The surface covered by the binder was a greasy patch on the target's strands, ringed by charged residues and bordered by the tail of the chain. The target was the molybdopterin synthase sulfur carrier subunit from Alphaproteobacteria, a small protein whose Gly-Gly end carries the sulfur used to build the molybdenum cofactor. The binder was a nanobody, numbered here sequentially along its chain. Nobody measured binding: the structures and the effects of the edits alike were computed by a structure prediction model.

Target sequence: MRIRYFARIREQVGIAQEDVALPQNLSTIGDFVDWLEARGDNFARALADRNAVRVAVDQLHREHDEALDPKALEIALFPPMTGG

Starting binder sequence: QVQLQESGGGLVQPGGSLRLSCAASGSIISDLIVGWYRQAPGKQREQVATIGIDGRTEYADSVKGRFTISRDNAKNTVYLQMNSLKPEDTAVYYCNAFDFSSDDDDPFSWGQGTQVTVSS

In silico complex, binder last:
């Protein structure tokens, strides 16, 4: 499964993308974000404000309380638009 | 990279209607997350409405029931239908697109904006 990081989140995490094996116990988008946040200080800083992290699963935007599709091929993390 | 051009702004009386258009070139609009944002003088830019690739729509609470976002794939255009306009809707309205296929550090593209003025 591929994770892609965009904009400020990419800058703070320090990579544009990675291939990972997800833990089997991730039920929601929020659980996935919690798992990422726990991976290290750069992830913790990038994901600290959940209102500033939007998630798309296979390019479809999902809310943090929505179920994570176990067949997902790609998850993208990007900030909400705050201005030009 | 996608290029966006807004149109349809203008001066309208309270209670009136306008339809904004966001025409895209350089990408297929149905492959993008597209949204309308607005910025009033002295305020931060705020989200008004978005339409996802799957057609899911989201609205700011202040415009729910009055504004409708829609997409016409044949014209490669996203619309914002604004009804029951109020003076507090006065702002520059911007179209924005997020392109998942972008290699750039910033995957967002903005239009130049269109002025909407609601005044008697």
């Amino acid at each position: 499964m591929r994770i892609r990081y965009f904009a400020r989140i990419r800058e703070q995490v320090g990579i544009a993308q990675e291939d990972v094996a997800l833990p089997q116990n991730l039920s929601t988008i929020g659980d996935f974000v919690d798992w990422l946040e726990a991976r290290g200080d750069n992830f913790a800083r990038a994901l600290a404000d959940r209102n500033a992290v939007r998630v798309a699963v296979d390019q479809l935007h999902r809310e943090h309380d929505e179920a994570l599709d176990p067949k997902a091929l790609e998850i993208a993390l990007f900030p909400p638009m705050t201005g030009g | 990279q996608v290029q966006l051009q807004e149109s349809g702004g203008g001066l309208v009386q309270p209670g009136g209607s306008l339809r904004l258009s966001c025409a895209a070139s350089g990408s297929i609009i149905s492959d993008l997350i597209v949204g309308w944002y607005r910025q009033a003088p002295g305020k931060q830019r705020e989200q008004v409405a978005t339409i996802g690739i799957d057609g899911r729509t989201e609205y700011a609470d202040s415009v729910k029931g009055r504004f409708t976002i829609s997409r016409d794939n044949a014209k490669n255009t996203v619309y914002l239908q604004m009804n029951s306009l109020k003076p507090e809707d006065t702002a520059v309205y911007y179209c924005n697109a997020f392109d998942f296929s972008s290699d750039d550090d910033d995957p967002f593209s903005w239009g130049q904006g269109t002025q909407v003025t609601v005044s008697s």

In the starting model, the target's Phe6, Ala56, Ala76 and Phe78 formed the greasy patch. The binder's Phe100 lay across it, with its neighbor Phe98 on Phe6 and Phe78. Around the rim, the binder's Asp54, Arg56, Glu58 and Asp105 made salt bridges with the target's Arg62, Glu66, Arg54 and Arg10, in that order. Near the target's tail, Met81 met the binder's Tyr37, Phe108 and Trp110. Each step below tried one edit on the template, meaning the best design so far.

## Step 1: Asp105 to Ser

The edit at binder residue 105, in the third loop (CDR3), was level with the template by the score, so Asp105 stayed. Asp105 had paired its backbone with that of the target's Ala7 and made a salt bridge with the target's Arg10. Ser105 kept the backbone pairing and still touched Arg10, but had no charge to offer it. The retained backbone pairing may be why losing the salt bridge cost nothing visible.

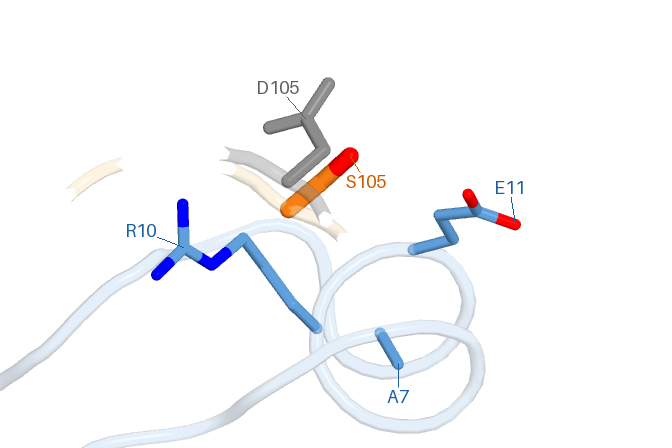
Close-up of Asp105 to Ser, with the old side chain in gray, the new one in orange and the target's Ala7, Arg10 and Glu11 in blue. Throughout, dashed lines are the polar contacts of just the one model drawn; a bond that most other predictions lack is treated as absent in the text.

## Step 2: Ile33 to Tyr

With this edit in the first loop (CDR1), the design was superior to the template by the score, and Tyr33 was carried forward. Ile33 had only grazed the target's Phe78. Tyr33 lay against both Phe78 and His61 of the target. Elsewhere, the backbone of the binder's Ser102 gained a hydrogen bond to the target's Arg4, and Asp105 settled more closely on Arg10. The likely reason is size: the broad aromatic ring could cover target surface that isoleucine left open.

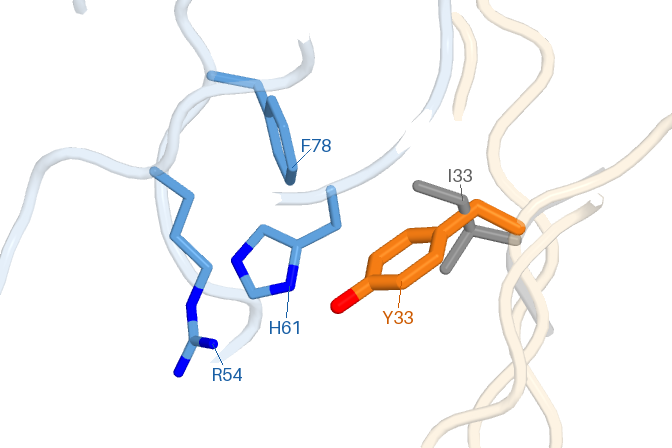
Close-up of Ile33 to Tyr, with the target's Arg54, His61 and Phe78.

## Step 3: Ser102 to Arg

By the score, this CDR3 edit was neither superior nor inferior, and the template kept Ser102. The contact at this position was a hydrogen bond from the binder's backbone to the target's Arg4. Arg102 made the same bond, and its long side chain added no listed contact. Since the backbone did the work in both versions, a neutral result was plausible, even with a positive charge brought near the target's own arginine.

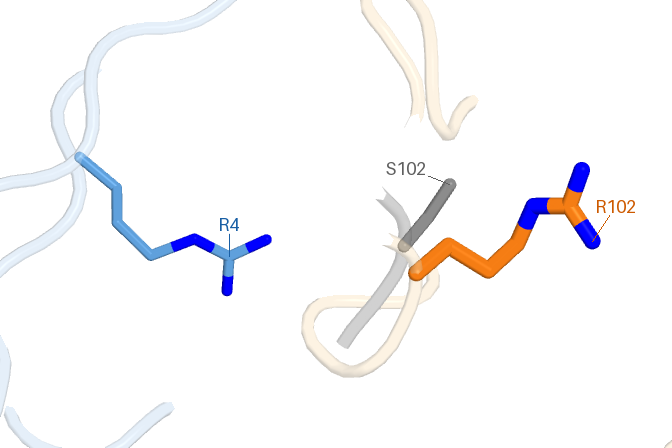
Close-up of Ser102 to Arg, with the target's Arg4.

## Step 4: Asp103 to Asn

This edit, one residue further along CDR3, left the score essentially unchanged, and Asp103 remained in the template. Asp103 had sat at the fringe of the target's Arg4 and Arg10, making only slight contact with either. Asn103, nearly the same size but uncharged, sat there in the same way. The negative charge probably contributed little in this pose, although two arginines were nearby.

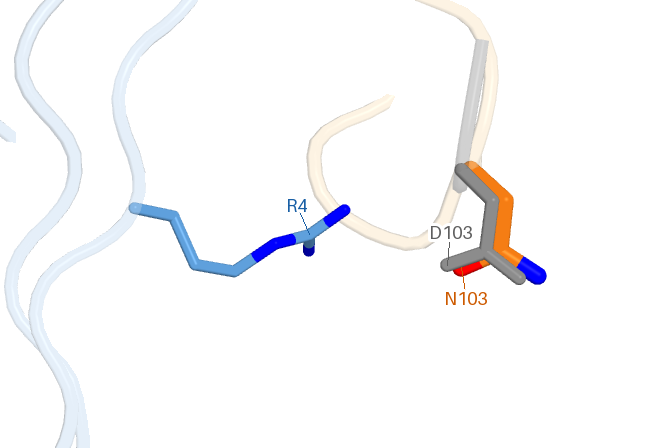
Close-up of Asp103 to Asn, with the target's Arg4.

## Step 5: Asp103 to Ala

Cutting the same side chain back to a methyl group also gave a design on a par with the template by the score; Asp103 was kept. Ala103 still brushed the target's Arg4 and Arg10 lightly. At a distance, the binder's Arg45 lost its backbone pairing with the target's Gly83, with no visible penalty. Together with the asparagine result, this suggests that the side chain at 103 carried little of the predicted binding on this template.

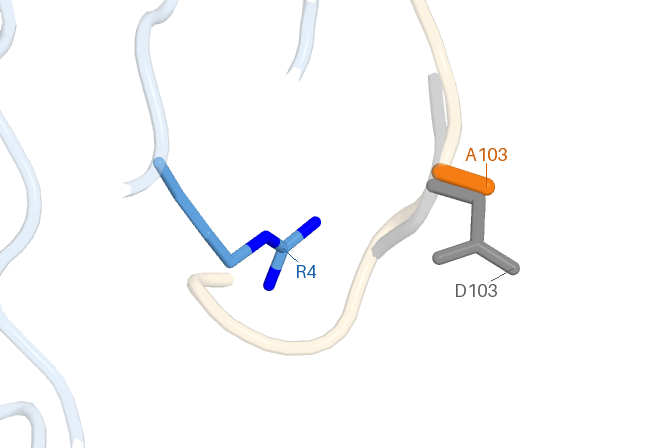
Close-up of Asp103 to Ala, with the target's Arg4.

## Step 6: Phe100 to Val

Far inferior by the score, this CDR3 edit was dropped and Phe100 stayed. In the template, the phenylalanine ring covered the target's Ala56, Gln59, Ala76 and Phe78, while its backbone held a hydrogen bond to Arg4. With Val100, the model could not place the binder with any confidence, so no new contacts can be read. Valine is greasy too, but much smaller, and it probably left the patch poorly filled.

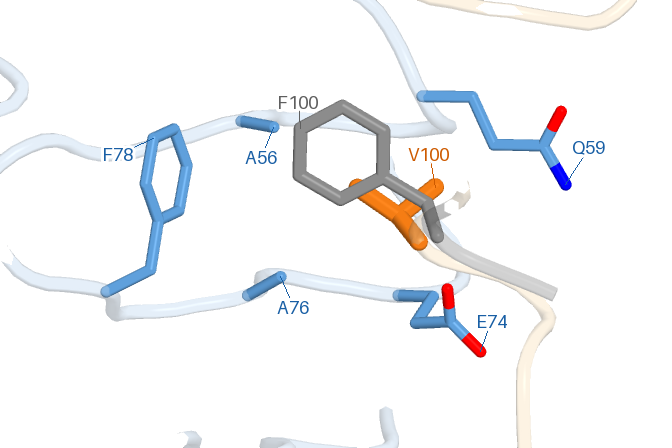
Close-up of Phe100 to Val, with the target's Ala56, Gln59, Glu74, Ala76 and Phe78.

## Step 7: Phe100 to Ala

This edit at the same position was again inferior to the template by a wide margin in the score, and Phe100 was retained. The contacts at stake were the same: the ring on Ala56, Gln59, Ala76 and Phe78 of the target. Ala100 gave no trustworthy placement either. Alanine keeps only a methyl group of that bulk, so the loss fits the idea that this patch needs a large side chain to cover it.

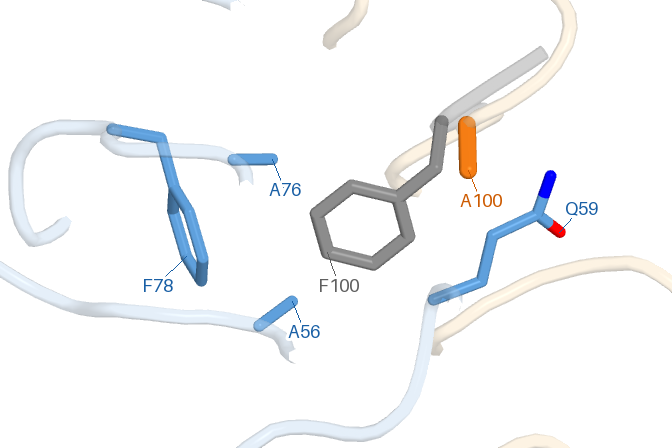
Close-up of Phe100 to Ala, the variant laid onto the earlier design's pose, with the target's Ala56, Gln59, Ala76 and Phe78.

## Step 8: Asp105 to Gln

Back at residue 105, this edit matched the template by the score without passing it, so Asp105 stayed once more. Gln105 kept the backbone pairing with the target's Ala7 and the contact with Arg10. It gave up the salt bridge to Arg10 and gained a hydrogen bond to the target's Glu11. The backbones of the binder's Asp103 and Asp104 also picked up hydrogen bonds to Arg10. The new polar contacts may have offset the lost charge pair.

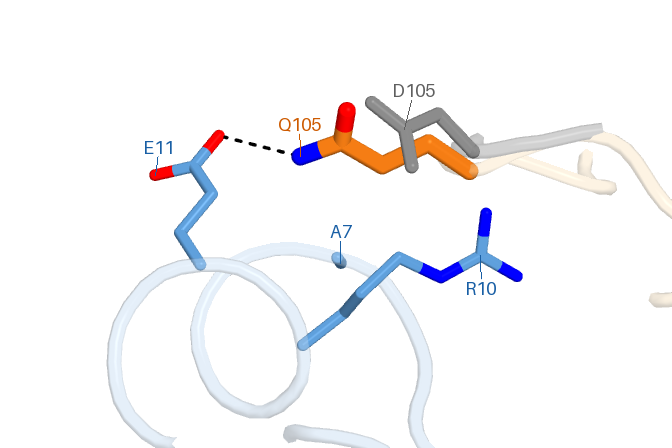
Close-up of Asp105 to Gln, with the target's Ala7, Arg10 and Glu11.

## Step 9: Tyr33 to His

The score put this CDR1 edit far below the template, a strongly inferior result, and Tyr33 was kept. Tyr33 had been resting on the target's His61 and Phe78. With His33, the predicted complex lost its definition and no reliable contacts remained to compare. Histidine is aromatic but smaller and more polar than tyrosine, so it probably covered those two residues less well.

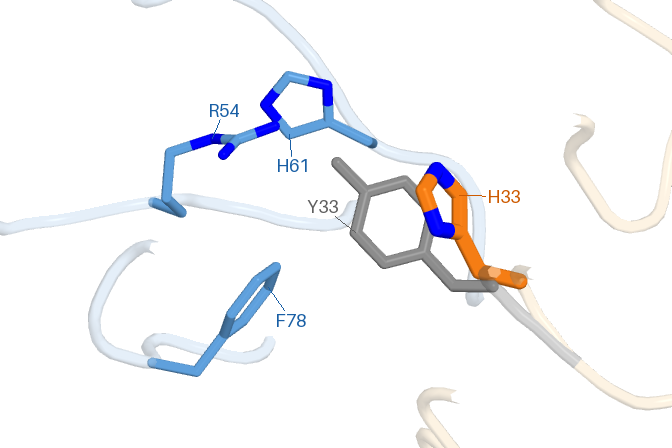
Close-up of Tyr33 to His, with the target's Arg54, His61 and Phe78.

## Step 10: Tyr33 to Arg

Here too the design was far inferior by the score, and the template held on to Tyr33. The edit exchanged a ring lying on His61 and Phe78 for a long, positively charged chain. The model again failed to commit to a pose. The target's Arg54 lies close to this spot, so repulsion between like charges, added to the loss of the ring, is a plausible cause.

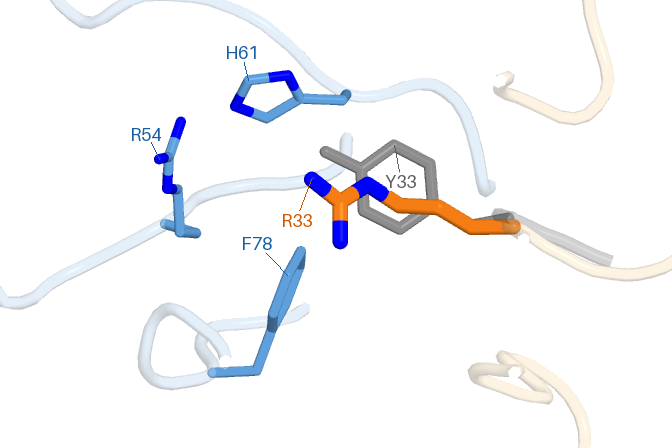
Close-up of Tyr33 to Arg, with the target's Arg54, His61 and Phe78.

## Step 11: Phe108 to Pro

Near the end of CDR3, this edit was inferior to the template by a large margin in the score, leaving Phe108 in place. Phe108 had lain against the target's Met81, close to the tail. Pro108 produced no dependable pose. Proline removes the aromatic ring and also stiffens the backbone; either change could have disturbed the loop, and this single edit cannot separate them.

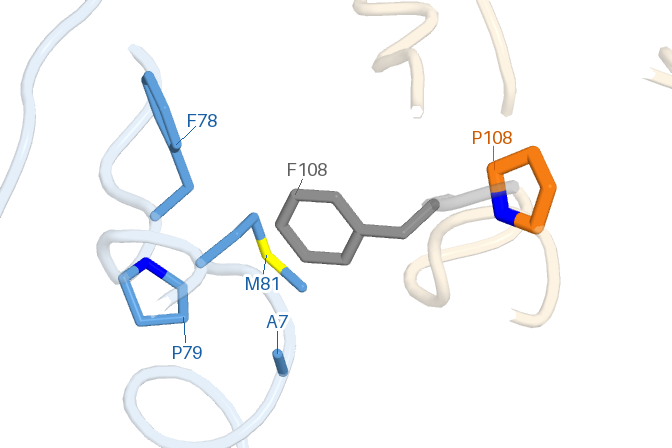
Close-up of Phe108 to Pro, the variant laid onto the earlier design's pose, with the target's Ala7, Phe78, Pro79 and Met81.

## Step 12: Asp106 to Glu

This CDR3 edit was far superior by the score, and Glu106 joined Tyr33 in the template. Asp106 had made no lasting contact with the target, whereas Glu106 lay against Ala7. Other contacts appeared as well: the binder's Phe98 reached the target's Met81, the backbone of Asp103 bonded to Arg10, and the side chain of Asp105 bonded to the backbone of Ala7. The extra length of glutamate probably let it reach the target, but that one small contact hardly accounts for so large a gain.

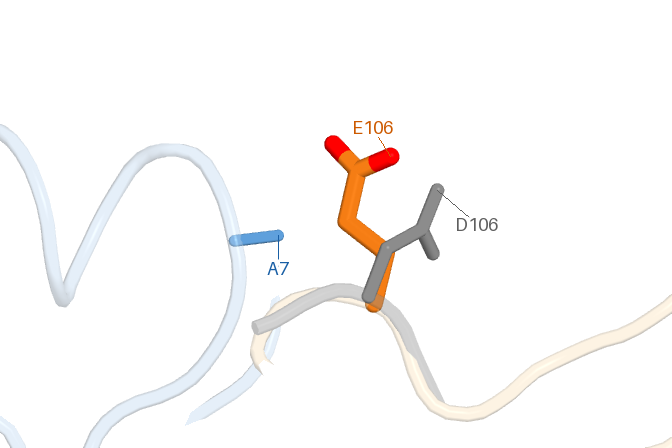
Close-up of Asp106 to Glu, with the target's Ala7.

## Step 13: Phe100 to Tyr

By the score, this edit was far inferior to the new template, and Phe100 remained. The ring still covered the target's Ala56, Gln59, Ala76 and Phe78 before the edit. With Tyr100, the model offered no pose worth reading. Tyrosine keeps the aromatic ring and adds only a hydroxyl group, so the likely trouble was a polar group, slightly larger than what it replaced, pushed into a snug and mostly greasy site.

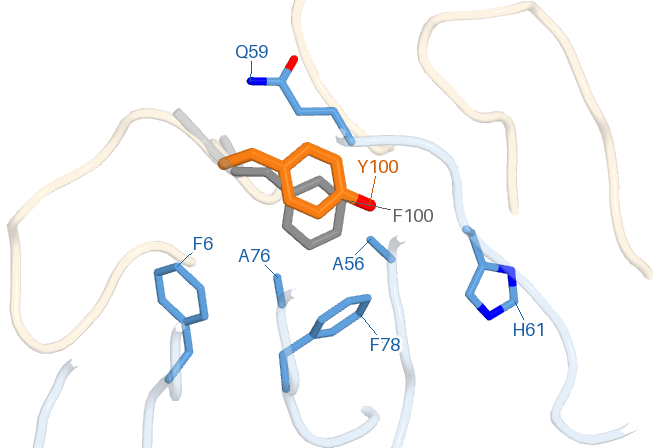
Close-up of Phe100 to Tyr, with the target's Phe6, Ala56, Gln59, His61, Ala76 and Phe78.

## Step 14: Phe98 to Met

This CDR3 edit also fell far short, strongly inferior by the score, and Phe98 was kept. Phe98 had touched the target's Phe6, Phe78 and Met81. Met98 held on to the two phenylalanines but lost Met81. Nearby, the binder's Phe100 lost its contact with Ala76, and the backbone of Asp103 lost its hydrogen bond to Arg10. Methionine is greasy but has no ring, and it probably filled this space less firmly.

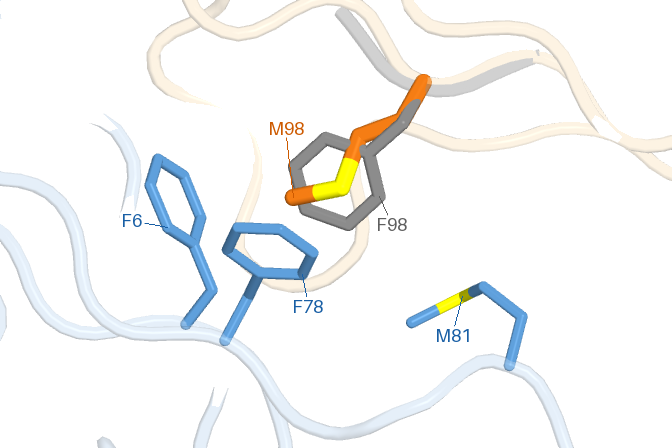
Close-up of Phe98 to Met, with the target's Phe6, Phe78 and Met81.

## Step 15: Ser102 to Asp

The design with this edit was inferior to the template by the score, and Ser102 stayed. Asp102 kept the backbone hydrogen bond to the target's Arg4, so the local contact did not explain the drop. Farther off, the binder's Glu58 lost its salt bridge with the target's Arg54. One possible cause is crowding of negative charge, since residue 102 adjoins a run of acidic residues in the binder's own loop.

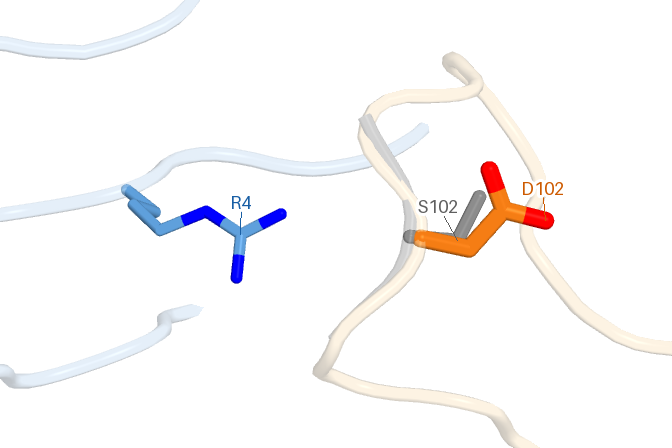
Close-up of Ser102 to Asp, with the target's Arg4.

## Step 16: Tyr33 to Leu

Leucine at this CDR1 position was inferior by the score, and Tyr33 was retained. On the current template, Tyr33 made a hydrogen bond to the target's Arg54 as well as lying on His61 and Phe78. Leu33 kept only Phe78. The binder's Gln47 took up a hydrogen bond to Arg54, and Ile53 touched Gln59, but these did not make up the difference. Leucine has neither the ring nor the hydroxyl group, which probably explains the loss.

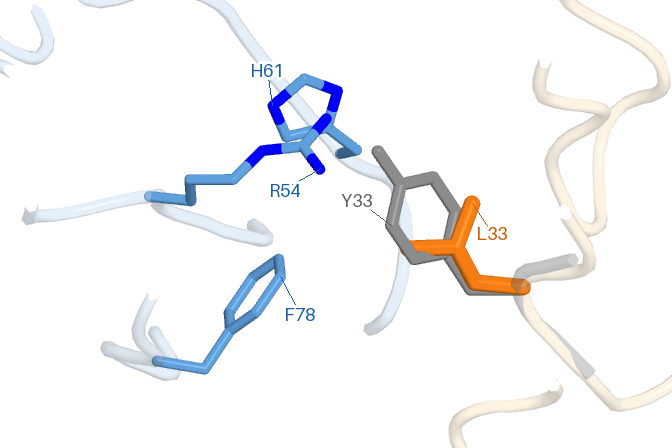
Close-up of Tyr33 to Leu, with the target's Arg54, His61 and Phe78.

## Step 17: Glu58 to Leu

This edit in the second loop (CDR2) was inferior to the template by the score, so Glu58 stayed. Glu58 had made a salt bridge with the target's Arg54 and a hydrogen bond to His61, despite lying near the like-charged Glu63. Leu58 only skimmed His61 and Glu63, and the binder's Tyr33 shifted its hydrogen bond from Arg54 to His61. Losing a charged partner for Arg54 probably outweighed any relief from Glu63.

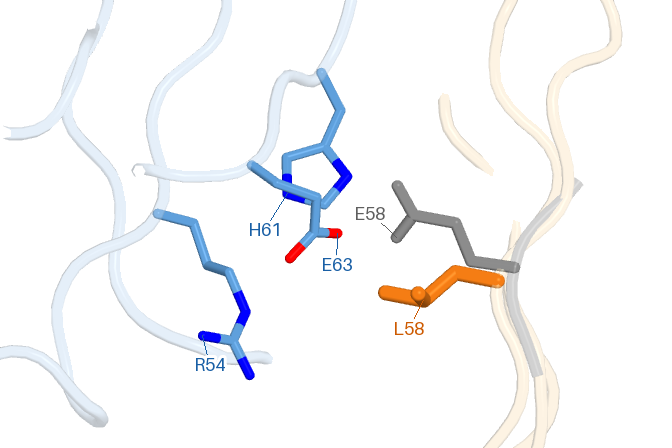
Close-up of Glu58 to Leu, with the target's Arg54, His61 and Glu63.

## Step 18: Tyr33 to Ile

Isoleucine at residue 33 was far inferior by the score, and Tyr33 remained. The edit gave up the hydrogen bond to Arg54 and the cover over His61 and Phe78, and the model found no pose it could support. Like leucine, isoleucine lacks both ring and hydroxyl group. The starting binder had carried this same residue, alongside Asp106, and had still given a readable pose; the contacts do not show why it fared so badly beside Glu106.

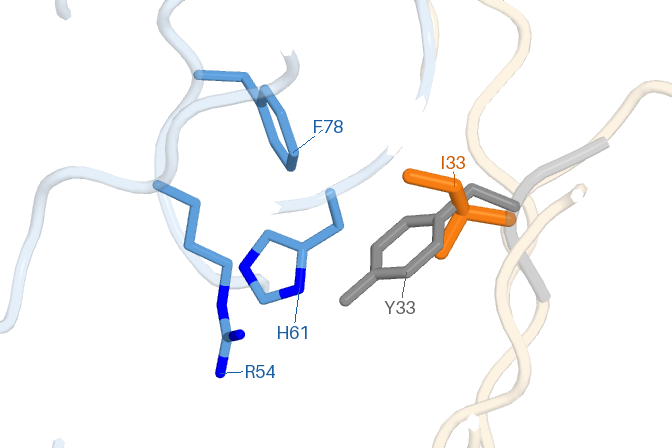
Close-up of Tyr33 to Ile, with the target's Arg54, His61 and Phe78.

## Step 19: Arg56 to Glu

Reversing the charge at this CDR2 position gave a design far inferior to the template by the score, and Arg56 was kept. Arg56 had formed a salt bridge with the target's Glu66 while sitting near the like-charged Arg62. With Glu56, the pose could not be trusted. The new negative charge would be expected to repel Glu66, and the possible attraction to Arg62 evidently did not rescue the model.

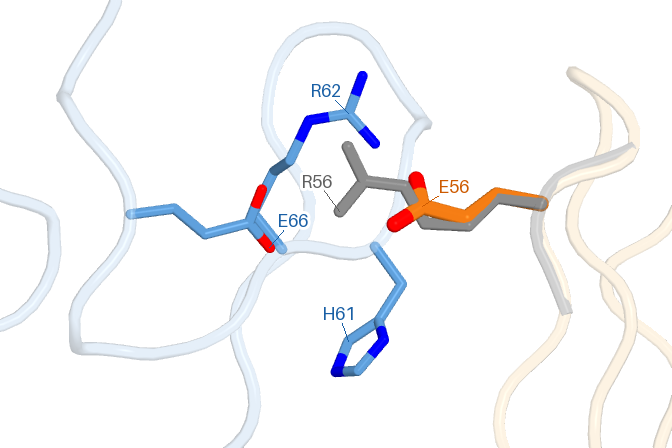
Close-up of Arg56 to Glu, the variant laid onto the earlier design's pose, with the target's His61, Arg62 and Glu66.

## The best design and what this target wants

The best design was the template left after step 12, carrying Tyr33 and Glu106. It was far superior to the starting binder by the score, though its predicted interface earned only moderate confidence.

Final binder sequence: QVQLQESGGGLVQPGGSLRLSCAASGSIISDLYVGWYRQAPGKQREQVATIGIDGRTEYADSVKGRFTISRDNAKNTVYLQMNSLKPEDTAVYYCNAFDFSSDDDEPFSWGQGTQVTVSS

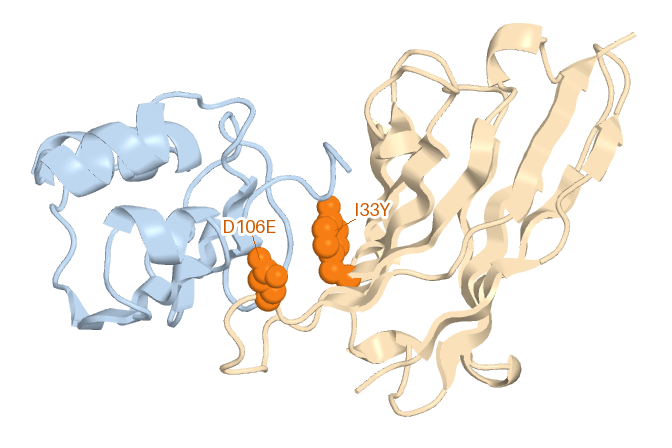
The whole final complex, with the target in pale blue, the binder in pale orange and the side chains that differ from the start as orange spheres.

The predictions favored large aromatic side chains over the target's greasy patch. At binder residue 100, phenylalanine was the clear choice: smaller valine and alanine failed, and so did tyrosine with its added hydroxyl group. Phenylalanine was also favored at 98, where methionine was the only alternative tried. At 108 it outscored proline, but that comparison does not show whether the ring or the backbone mattered more. At 33, tyrosine was favored over isoleucine, leucine, histidine and arginine, which suggests that a broad ring with a hydroxyl group suits the space beside His61, Phe78 and Arg54.

Around the rim, the predictions favored charges that complement the target: glutamate at 58 facing Arg54, and arginine at 56 facing Glu66. Replacing the first with a greasy residue, or reversing the second, was best avoided. Glutamate was strongly favored over aspartate at 106, for reasons its own contact only partly explained.

Other CDR3 positions were more forgiving. Residue 105 accepted serine or glutamine while its backbone stayed paired with Ala7. Residue 103 accepted asparagine or alanine, though only before Glu106 was in place; in the final model Asp103 formed a salt bridge with Arg4, and its worth there was not tested. At 102, arginine was neutral on the earlier template and aspartate was inferior on the later one, so the predictions advised against adding more negative charge there.